# A nanobody against a Sphingobium DUF4214 protein

A tyrosine on one of the target's helices marks this site, and all three CDR loops of the starting nanobody reach it. The target is a DUF4214 domain-containing protein from Sphingobium, possibly just one domain of it. Every structure and every change in binding described here is a computer prediction, with nothing measured at the bench.

Target sequence: MMTTETIVTELYLAFFGRVPDAGGLAYYSEQLKITGSIEQIVQSFLHSEEFRGRYLPVSELGPDHD

Starting nanobody: QVQLQESGGGLVQPGGSLRLSCAASGFITPNAVMGWFRQAPGKEREFVAASPSGGGVTNYADSVKGRFTISTDNAKNTVYLQMNSLNSGDTAVYYCAAIKDPHSDWEKAKSYKYWGQGTQVTVSS

Folding the sequences together gives this model.
């Protein structure tokens, strides 16, 4: 059984290739405890500029996306 | 568009207290992270404290832990920095800043897209 902190850390590694900072870890761990929803965190990460810039090619994102 | 305005800076004696305010205008969600940074002459801007606009989680630089408290009033779109036990090392221009996404690194100035103009805090005997 994974703790909320472990789940959040795995999500950061999967989406951003890094561990969370102290603020992000605490924030998303608390959100997971409150909502019970990994899916909400995943949606937030999928729509983030950091994820889209890291994993999507520039041509797929279009010329206005950076 | 978000605009930030700091207030509450001034001259204070060592050991004294001061409370800074940062009023935000424009669109801010409860998820946005509000941060305080400071810059002394000849030094790089350094992280002081951060918290989501809606409150809850707080994060502090080691040099201010136990002395400074960040808080938010979401109804007023205002973030505060209560500074106690001030010493000469706290003399700096203090900046309020904001990022929209809490996953970003709260301690890095480059994470913050919106900045206030700064307010001077001077600690002298």
């Amino acid at each position: 059984m994974m703790t909320t902190e472990t789940i959040v850390t795995e999500l950061y590694l999967a989406f951003f290739g890094r561990v969370p900072d102290a603020g992000g870890l605490a924030y998303y761990s608390e959100q997971l405890k409150i909502t019970g929803s990994i899916e909400q965190i995943v949606q937030s990460f999928l729509h983030s500029e950091e994820f889209r810039g890291r994993y999507l090619p520039v041509s797929e994102l279009g010329p206005d996306h950076d | 568009q978000v605009q930030l305005q700091e207030s509450g800076g001034g001259l204070v004696q060592p050991g004294g207290s001061l409370r800074l305010s940062c009023a935000a205008s424009g669109f801010i969600t409860p998820n946005a992270v509000m941060g305080w940074f400071r810059q002394a002459p000849g030094k790089e801007r350094e992280f002081v404290a951060a918290s989501p606009s809606g409150g809850g989680v707080t994060n502090y630089a080691d040099s201010v832990k136990g002395r400074f408290t960040i808080s938010t009033d979401n109804a007023k779109n205002t973030v505060y920095l209560q500074m106690n036990s001030l010493n000469s090392g706290d003399t700096a221009v203090y900046y309020c800043a904001a990022i929209k996404d809490p996953h970003s690194d709260w301690e890095k100035a480059k994470s913050y897209k919106y900045w206030g103009q700064g307010t001077q805090v001077t600690v002298s005997s």

Residues are numbered sequentially along each chain, without an antibody numbering scheme. The landmark tyrosine is the target's Tyr27. Nearby, its Tyr12, Phe16, Tyr28 and Phe45 form an aromatic cluster, bordered by charged Arg18, Asp21, Glu49 and Glu50.

The binder meets Tyr27 with Asn31 from CDR1, Pro52 from CDR2, and Pro102 and Trp106 from CDR3. Its His103 sits against the aromatic cluster. All mutations are in the binder, and each mutant is built on and compared with the best design so far.

## CDR3 at the target's Arg18 and Asp21

D105P comes out ahead in the prediction. The binder's Asp105 lies against the target's Asp21, placing two negative charges together. Proline keeps that contact without the charge and also rests on the target's Arg18. Relief of repulsion probably helps, and the ring may stiffen the loop. The mutation is carried forward.

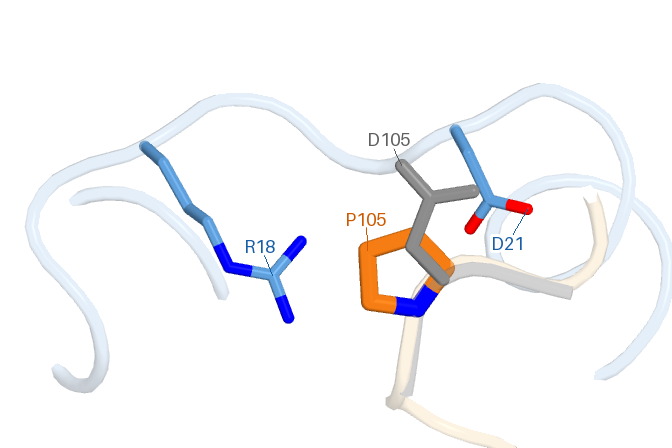
D105P beside the target's Arg18 and Asp21, with the old side chain gray, the new one orange and target residues blue. The close-ups each come from a single predicted structure, whose polar contacts are dashed; only those that persist from model to model count as bonds in the text.

The mutant with S104Y, P105L and W106Y is a far poorer predicted binder. Before the change, Ser104 skims the target's Arg18 and Asp21, Pro105 rests on both, and Trp106 covers Gly23 and Tyr27 while its backbone hydrogen-bonds to Asp21. The mutant has no reliable placement on the target, so the loss cannot be traced to one mutation.

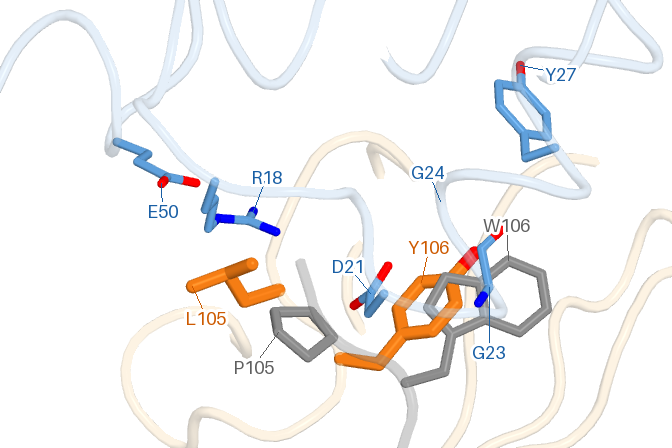
W106Y and P105L with the target's Arg18, Asp21, Gly23, Gly24, Tyr27 and Glu50.

## CDR2 and the aromatic cluster

G55A falls behind in the prediction. Neither glycine nor alanine at this CDR2 position holds a contact with the target, although the binder's His103 stops packing against the target's Glu50. The loop may need a backbone shape that glycine adopts more easily, but the contacts leave the cause unclear.

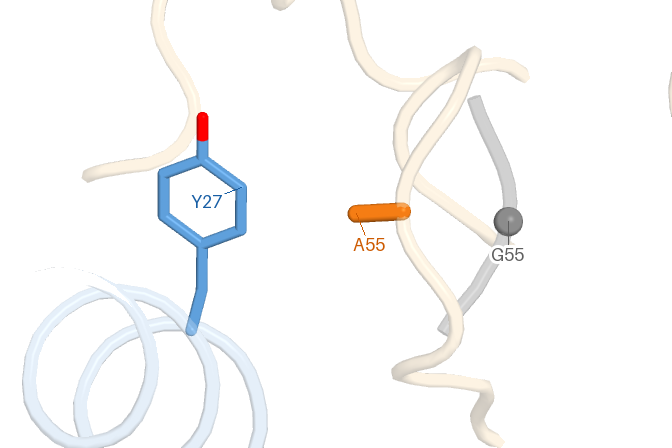
G55A with the target's Tyr27.

Together, P52L, G54R and H103T give a better predicted binder. Leu52 takes over proline's contact with the target's Tyr27, and Arg54 grazes Tyr27, Glu30 and Gln31, where glycine had no lasting contact. Thr103 keeps histidine's backbone hydrogen bonds to the target's Tyr12 and Arg18 and still nestles against Tyr12, Phe16 and Phe45. It gives up Glu50, gains Ser48, and hydrogen-bonds to Tyr28 where histidine leaned on it.

Threonine plausibly suits this spot by offering a methyl group to the rings and a hydroxyl to the tyrosine. Elsewhere, the binder's Asp101 engages the target's Ser48 and the backbone of Glu49, and Asn31 packs against Tyr27 as Trp106 leaves it. All three mutations are kept, with no way to divide the credit.

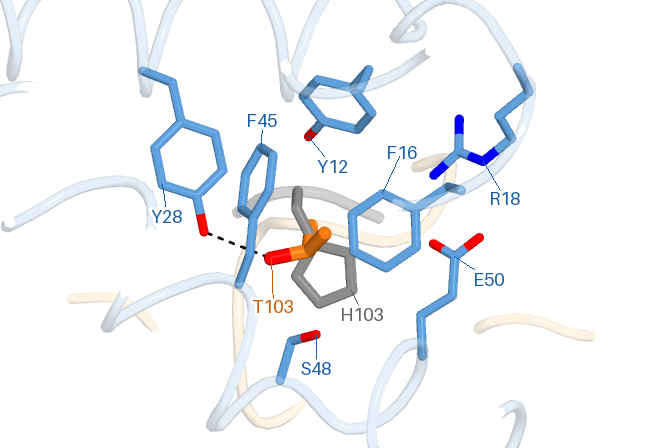
H103T among the target's Tyr12, Phe16, Arg18, Tyr28, Phe45, Ser48 and Glu50.

## The edges of the site

K100E, D101M and K113A, all in CDR3, put the mutant far behind in the prediction. In the best design so far, Lys100 forms a salt bridge with the target's Asp64, Asp101 hydrogen-bonds to the Glu49 backbone, and Lys113 brushes Glu49. The mutant finds no dependable binding position. Removing two positive charges near acidic target residues could contribute, as could methionine's inability to replace the hydrogen bond.

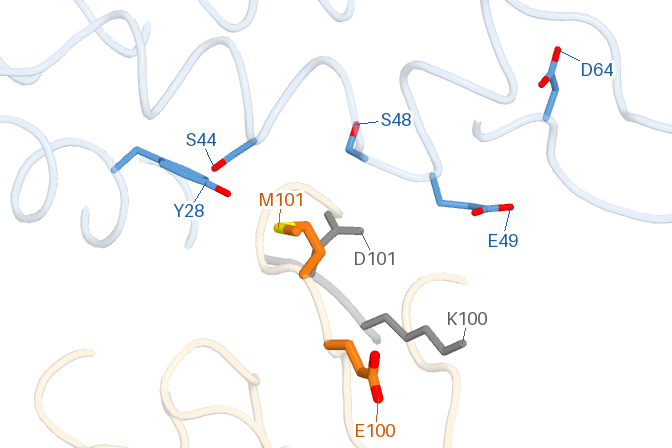
D101M and K100E with the target's Tyr28, Ser44, Ser48, Glu49 and Asp64.

Combining R54P, S104N and W106Y yields a much poorer predicted binder. Arg54 and Ser104 touch the target only lightly beforehand, while Trp106 lies over the target's Gly23 and hydrogen-bonds to Asp21 through its backbone. Again the model cannot place the mutant with confidence. W106Y is shared with an earlier large loss, which casts suspicion on it without isolating it. A glycine leaves a flat patch on a helix that a broad indole ring may cover well.

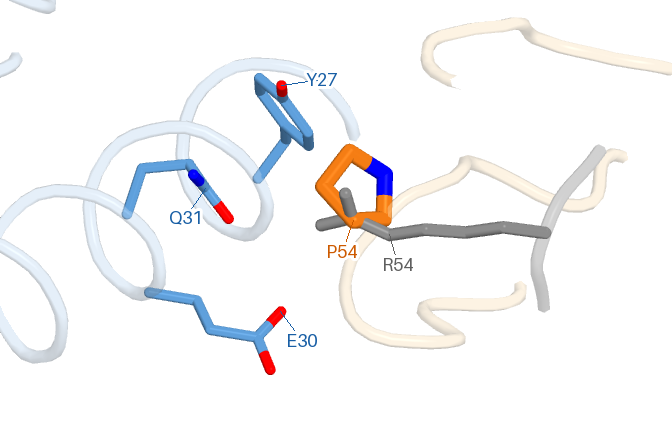
R54P, laid onto the earlier design's pose, with the target's Tyr27, Glu30 and Gln31.

With R54S and E107S, the mutant comes out ahead in the prediction. Ser54 loses arginine's glancing contacts with the target's Tyr27, Glu30 and Gln31, so these seem dispensable. In CDR3, Ser107 skims the target's Asp21 just as glutamate does. The contacts show no clear gain, though removing another negative charge near Asp21 would echo D105P. Both serines are carried forward.

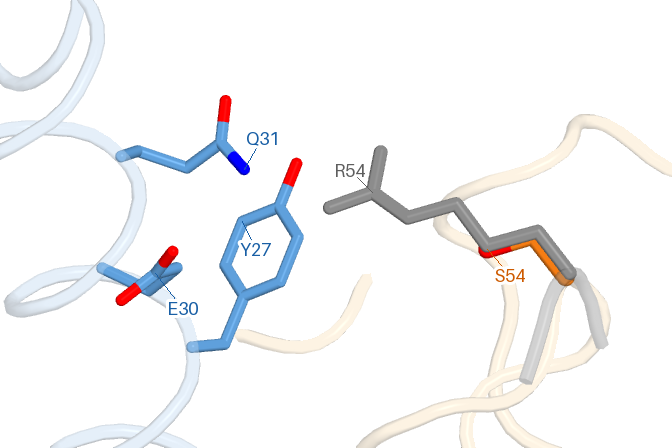
R54S with the target's Tyr27, Glu30 and Gln31.

The pair L52I and D101N lands far behind in the prediction. Ile52 meets the target's Tyr27 as leucine does. Asn101 stays against the target's Ser48 but trades the Glu49 backbone hydrogen bond for bonds to Tyr28 and Ser44. The binder's Val57 and Trp106 also gain contact with the Tyr27 helix. Neither these additions nor the removal of a like charge near Glu49 rescues the mutant, suggesting that the particular bond made by Asp101 may matter more.

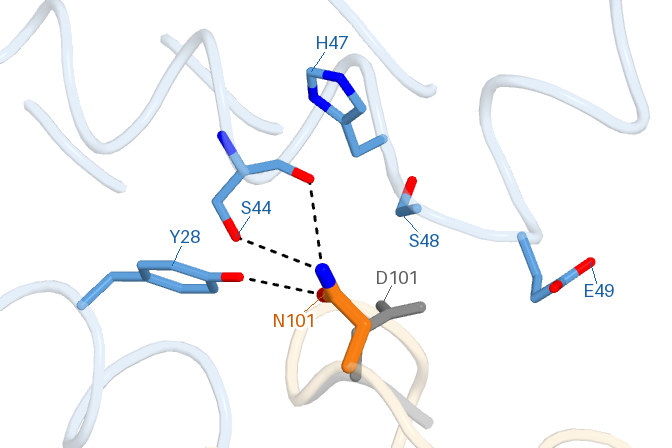
D101N with the target's Tyr28, Ser44, His47, Ser48 and Glu49.

## The base of CDR3 and position 103

I99Y with K113H makes a far poorer predicted binder. Position 99 has no stable target contact with either side chain. His113 hydrogen-bonds to the target's Glu49, which lysine only brushes, but the binder's Pro102 loses the target's Tyr28 and Pro105 loses Asp21. Changes at the base of the loop may be shifting its tip.

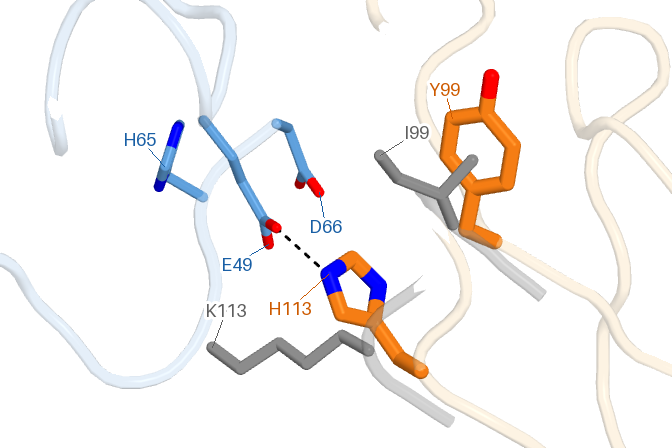
K113H and I99Y with the target's Glu49, His65 and Asp66.

A32Y, T103A and K108S together leave the mutant far behind in the prediction. Position 32 in CDR1 and position 108 in CDR3 hold no target contact before or after. Ala103 keeps the backbone hydrogen bonds and lies against the target's Phe16, Tyr28 and Phe45, but it has no hydroxyl for Tyr28 and no longer packs against Tyr12 or Ser48. The binder's Asp101 also loses its bond to the Glu49 backbone, and Pro105 slips off Asp21.

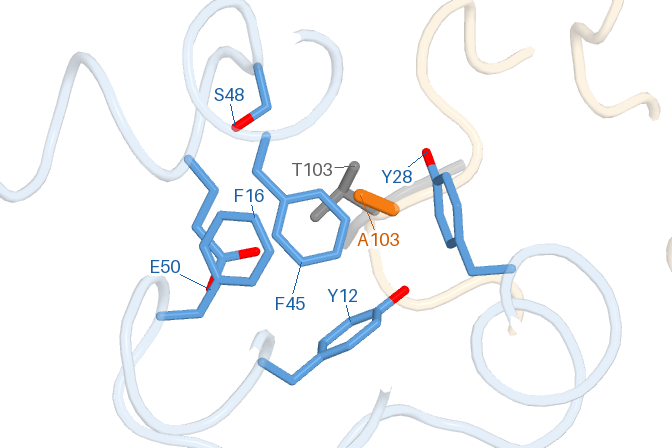
T103A among the target's Tyr12, Phe16, Tyr28, Phe45, Ser48 and Glu50.

I99H alone is a poorer predicted binder. Histidine reaches the target's Glu49, whereas isoleucine has no regular partner on the target. The new contact does not explain the decline. Ile99 may serve mainly to support CDR3 from within the nanobody.

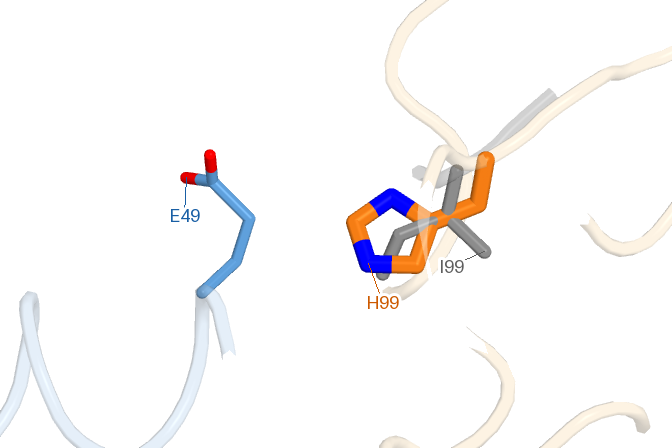
I99H beside the target's Glu49.

The mutant carrying I99L, T103A and K113D comes out behind in the prediction. Leu99 stays clear of the target, and Asp113 puts a negative charge near the target's Glu49. Ala103 again lacks the hydrogen bond to Tyr28, and the binder's Asp101 again loses the Glu49 backbone, hinting that Thr103 helps position it. This loss is smaller than that of the earlier T103A mutant, so A32Y or K108S probably added to the damage there.

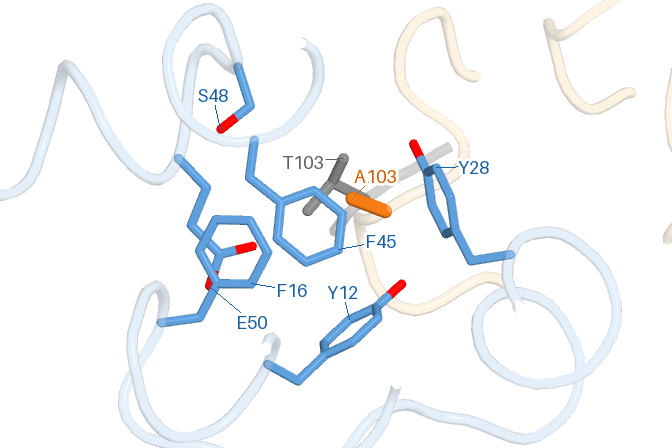
T103A with the target's Tyr12, Phe16, Tyr28, Phe45, Ser48 and Glu50.

## Around the target's Tyr27 and Tyr28

Pairing L52Y with P102I produces a much poorer predicted binder. Tyr52 still lies against the target's Tyr27. Pro102 spans Tyr27 and Tyr28, whereas Ile102 retains only Tyr27. Proline's compact ring may fit the pair of tyrosines while fixing the loop's shape, though the added bulk at position 52 could also be responsible.

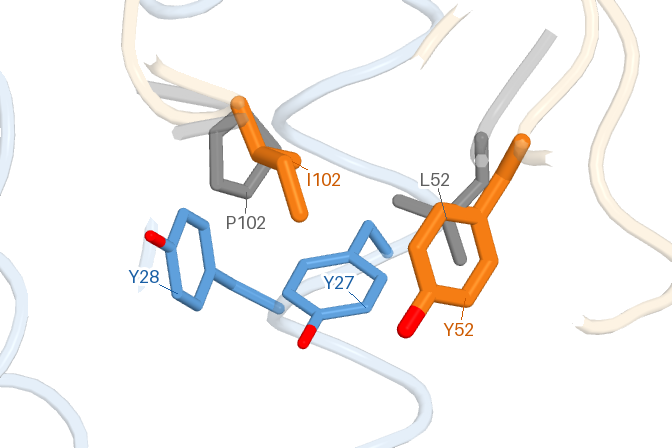
P102I and L52Y with the target's Tyr27 and Tyr28.

D101G and T103F send the mutant far behind in the prediction, and no trustworthy complex emerges. Glycine removes the side chain that meets the target's Ser48 and Glu49. Phenylalanine replaces the threonine tucked against Tyr12, Phe16 and Phe45. Histidine fits there in the starting design, so a ring is not ruled out, but phenylalanine is larger and its side chain cannot hydrogen-bond.

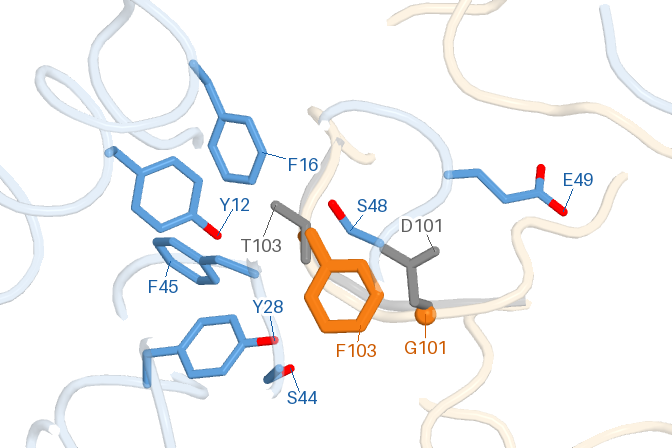
T103F and D101G with the target's Tyr12, Phe16, Tyr28, Ser44, Phe45, Ser48 and Glu49.

## CDR3 along the charged rim

With I99G and S104V, the design is a far poorer predicted binder. Gly99 has no stable target contact, and Val104 grazes the target's Arg18, Asp21 and Glu50 as serine does. The differences appear elsewhere: the binder's Val57 gains the target's Ala26, while Pro102 loses Tyr28 and Pro105 loses Asp21. The same proline contacts disappear in the I99Y mutant, consistent with Ile99 supporting the loop.

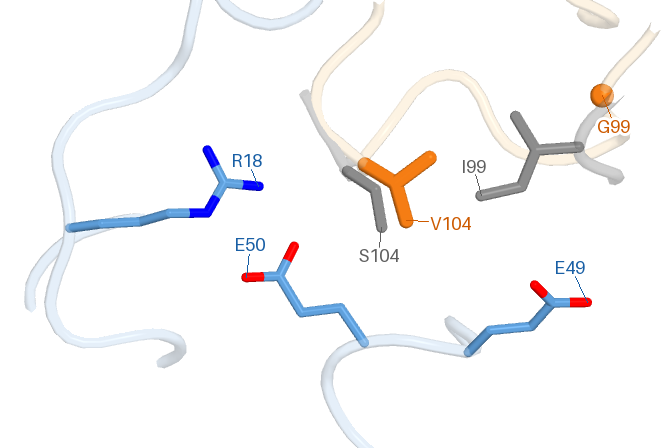
S104V and I99G with the target's Arg18, Glu49 and Glu50.

K100Y, S104R and P105R come out far behind in the prediction. Tyr100 loses what is by now only a light contact between lysine and the target's Glu49 and Asp64. Arg104 merely skims the charged rim. Arg105 rests on the target's Arg18 and Asp21 like proline, but brings a positive charge close to Arg18, and the binder's Pro102 loses Tyr28. With opposite target charges side by side, either charge at position 105 may meet repulsion.

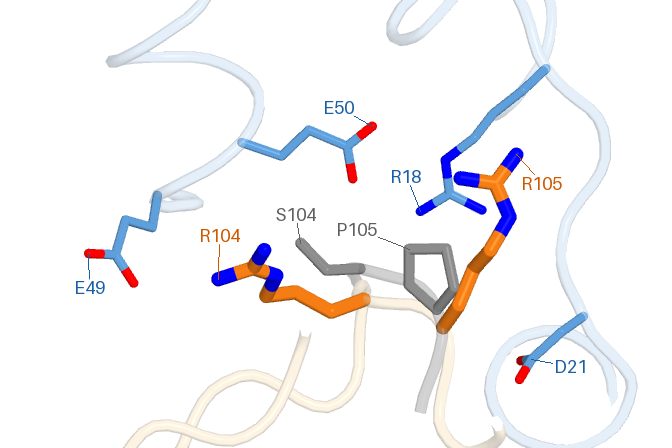
P105R and S104R with the target's Arg18, Asp21, Glu49 and Glu50.

D101N, this time with S107Y, gives a much poorer predicted binder. Asn101 only brushes the target's Ser48 and lacks aspartate's bond to the Glu49 backbone. Tyr107 makes fuller contact with the target's Asp21 than serine does, without a net benefit. Both D101N mutants lose that backbone bond, which fits the idea that a charged carboxylate accepts it better than an amide.

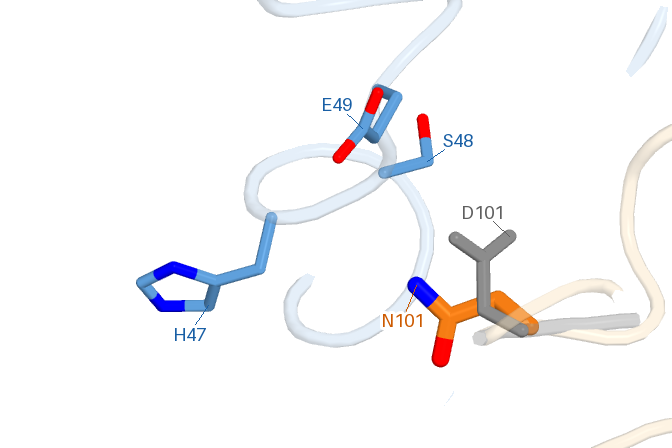
D101N with the target's His47, Ser48 and Glu49.

The combination of D101S and P105L trails far behind in the prediction. Ser101 gives up the target's Ser48 and Glu49 and only grazes Tyr28. Leu105 keeps proline's contacts with Arg18 and Asp21, and the binder's Val57 gains the target's Gly23. The contacts point toward position 101, although losing proline's rigidity may also be costly.

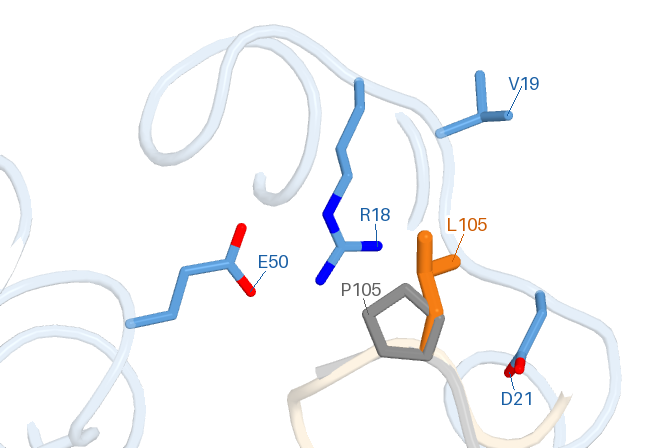
P105L with the target's Arg18, Val19, Asp21 and Glu50.

## CDR2 along the Tyr27 helix

L52I, V57M and K113S leave the mutant about level in the prediction. Ile52 maintains the contact with the target's Tyr27, and Met57 lies along Ala26, Tyr27 and Glu30, on a helix that valine only skims. Ser113 drops lysine's faint contacts, while the binder's Ser104 gains a hydrogen bond to the target's Glu50. The added contacts bring no net gain, and the mutations are not kept. Isoleucine appears tolerable at position 52, making D101N the likelier cause of their earlier joint loss.

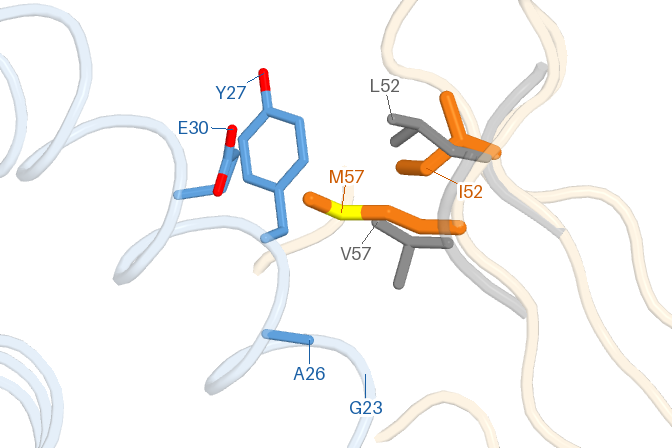
V57M and L52I with the target's Gly23, Ala26, Tyr27 and Glu30.

## What this target wants

The best design overall carries P52L, G54S, H103T, D105P and E107S. It is a far better predicted binder than the start, with a confidently modelled interface.

Its sequence: QVQLQESGGGLVQPGGSLRLSCAASGFITPNAVMGWFRQAPGKEREFVAASLSSGGVTNYADSVKGRFTISTDNAKNTVYLQMNSLNSGDTAVYYCAAIKDPTSPWSKAKSYKYWGQGTQVTVSS

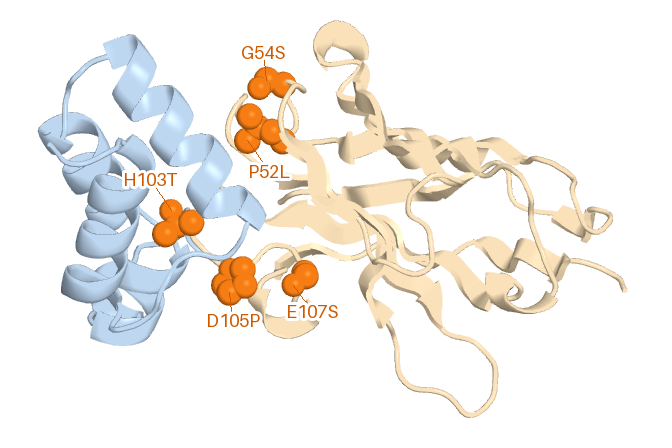
The whole final complex, with the target pale blue, the binder pale orange and side chains that differ from the start as orange spheres.

The predictions favor an interface carried by CDR3 positions 101 to 106. At its center is a small polar residue, Thr103, fitted against the target's aromatic cluster, with backbone hydrogen bonds to Tyr12 and Arg18 and a side-chain bond to Tyr28. Beside it they favor Asp101 for the target's Ser48 and Glu49 backbone, despite the nearby like charge, and Pro102 across Tyr27 and Tyr28. The binder's Asn31 and an aliphatic residue at position 52 complete the cover of Tyr27.

Near the target's Arg18 and Asp21, the predictions favor uncharged side chains: proline at 105, the only gain shown by a lone mutation, along with tryptophan at 106 over Gly23 and a small serine at 107.

They disfavor charge at 105, alanine or phenylalanine at 103, and replacing Asp101 or Trp106, though most of this evidence comes from combined mutations. They also favor leaving Gly55 and Ile99 alone even though neither holds the target, and give little reason to add contacts at the rim at the expense of the central ones.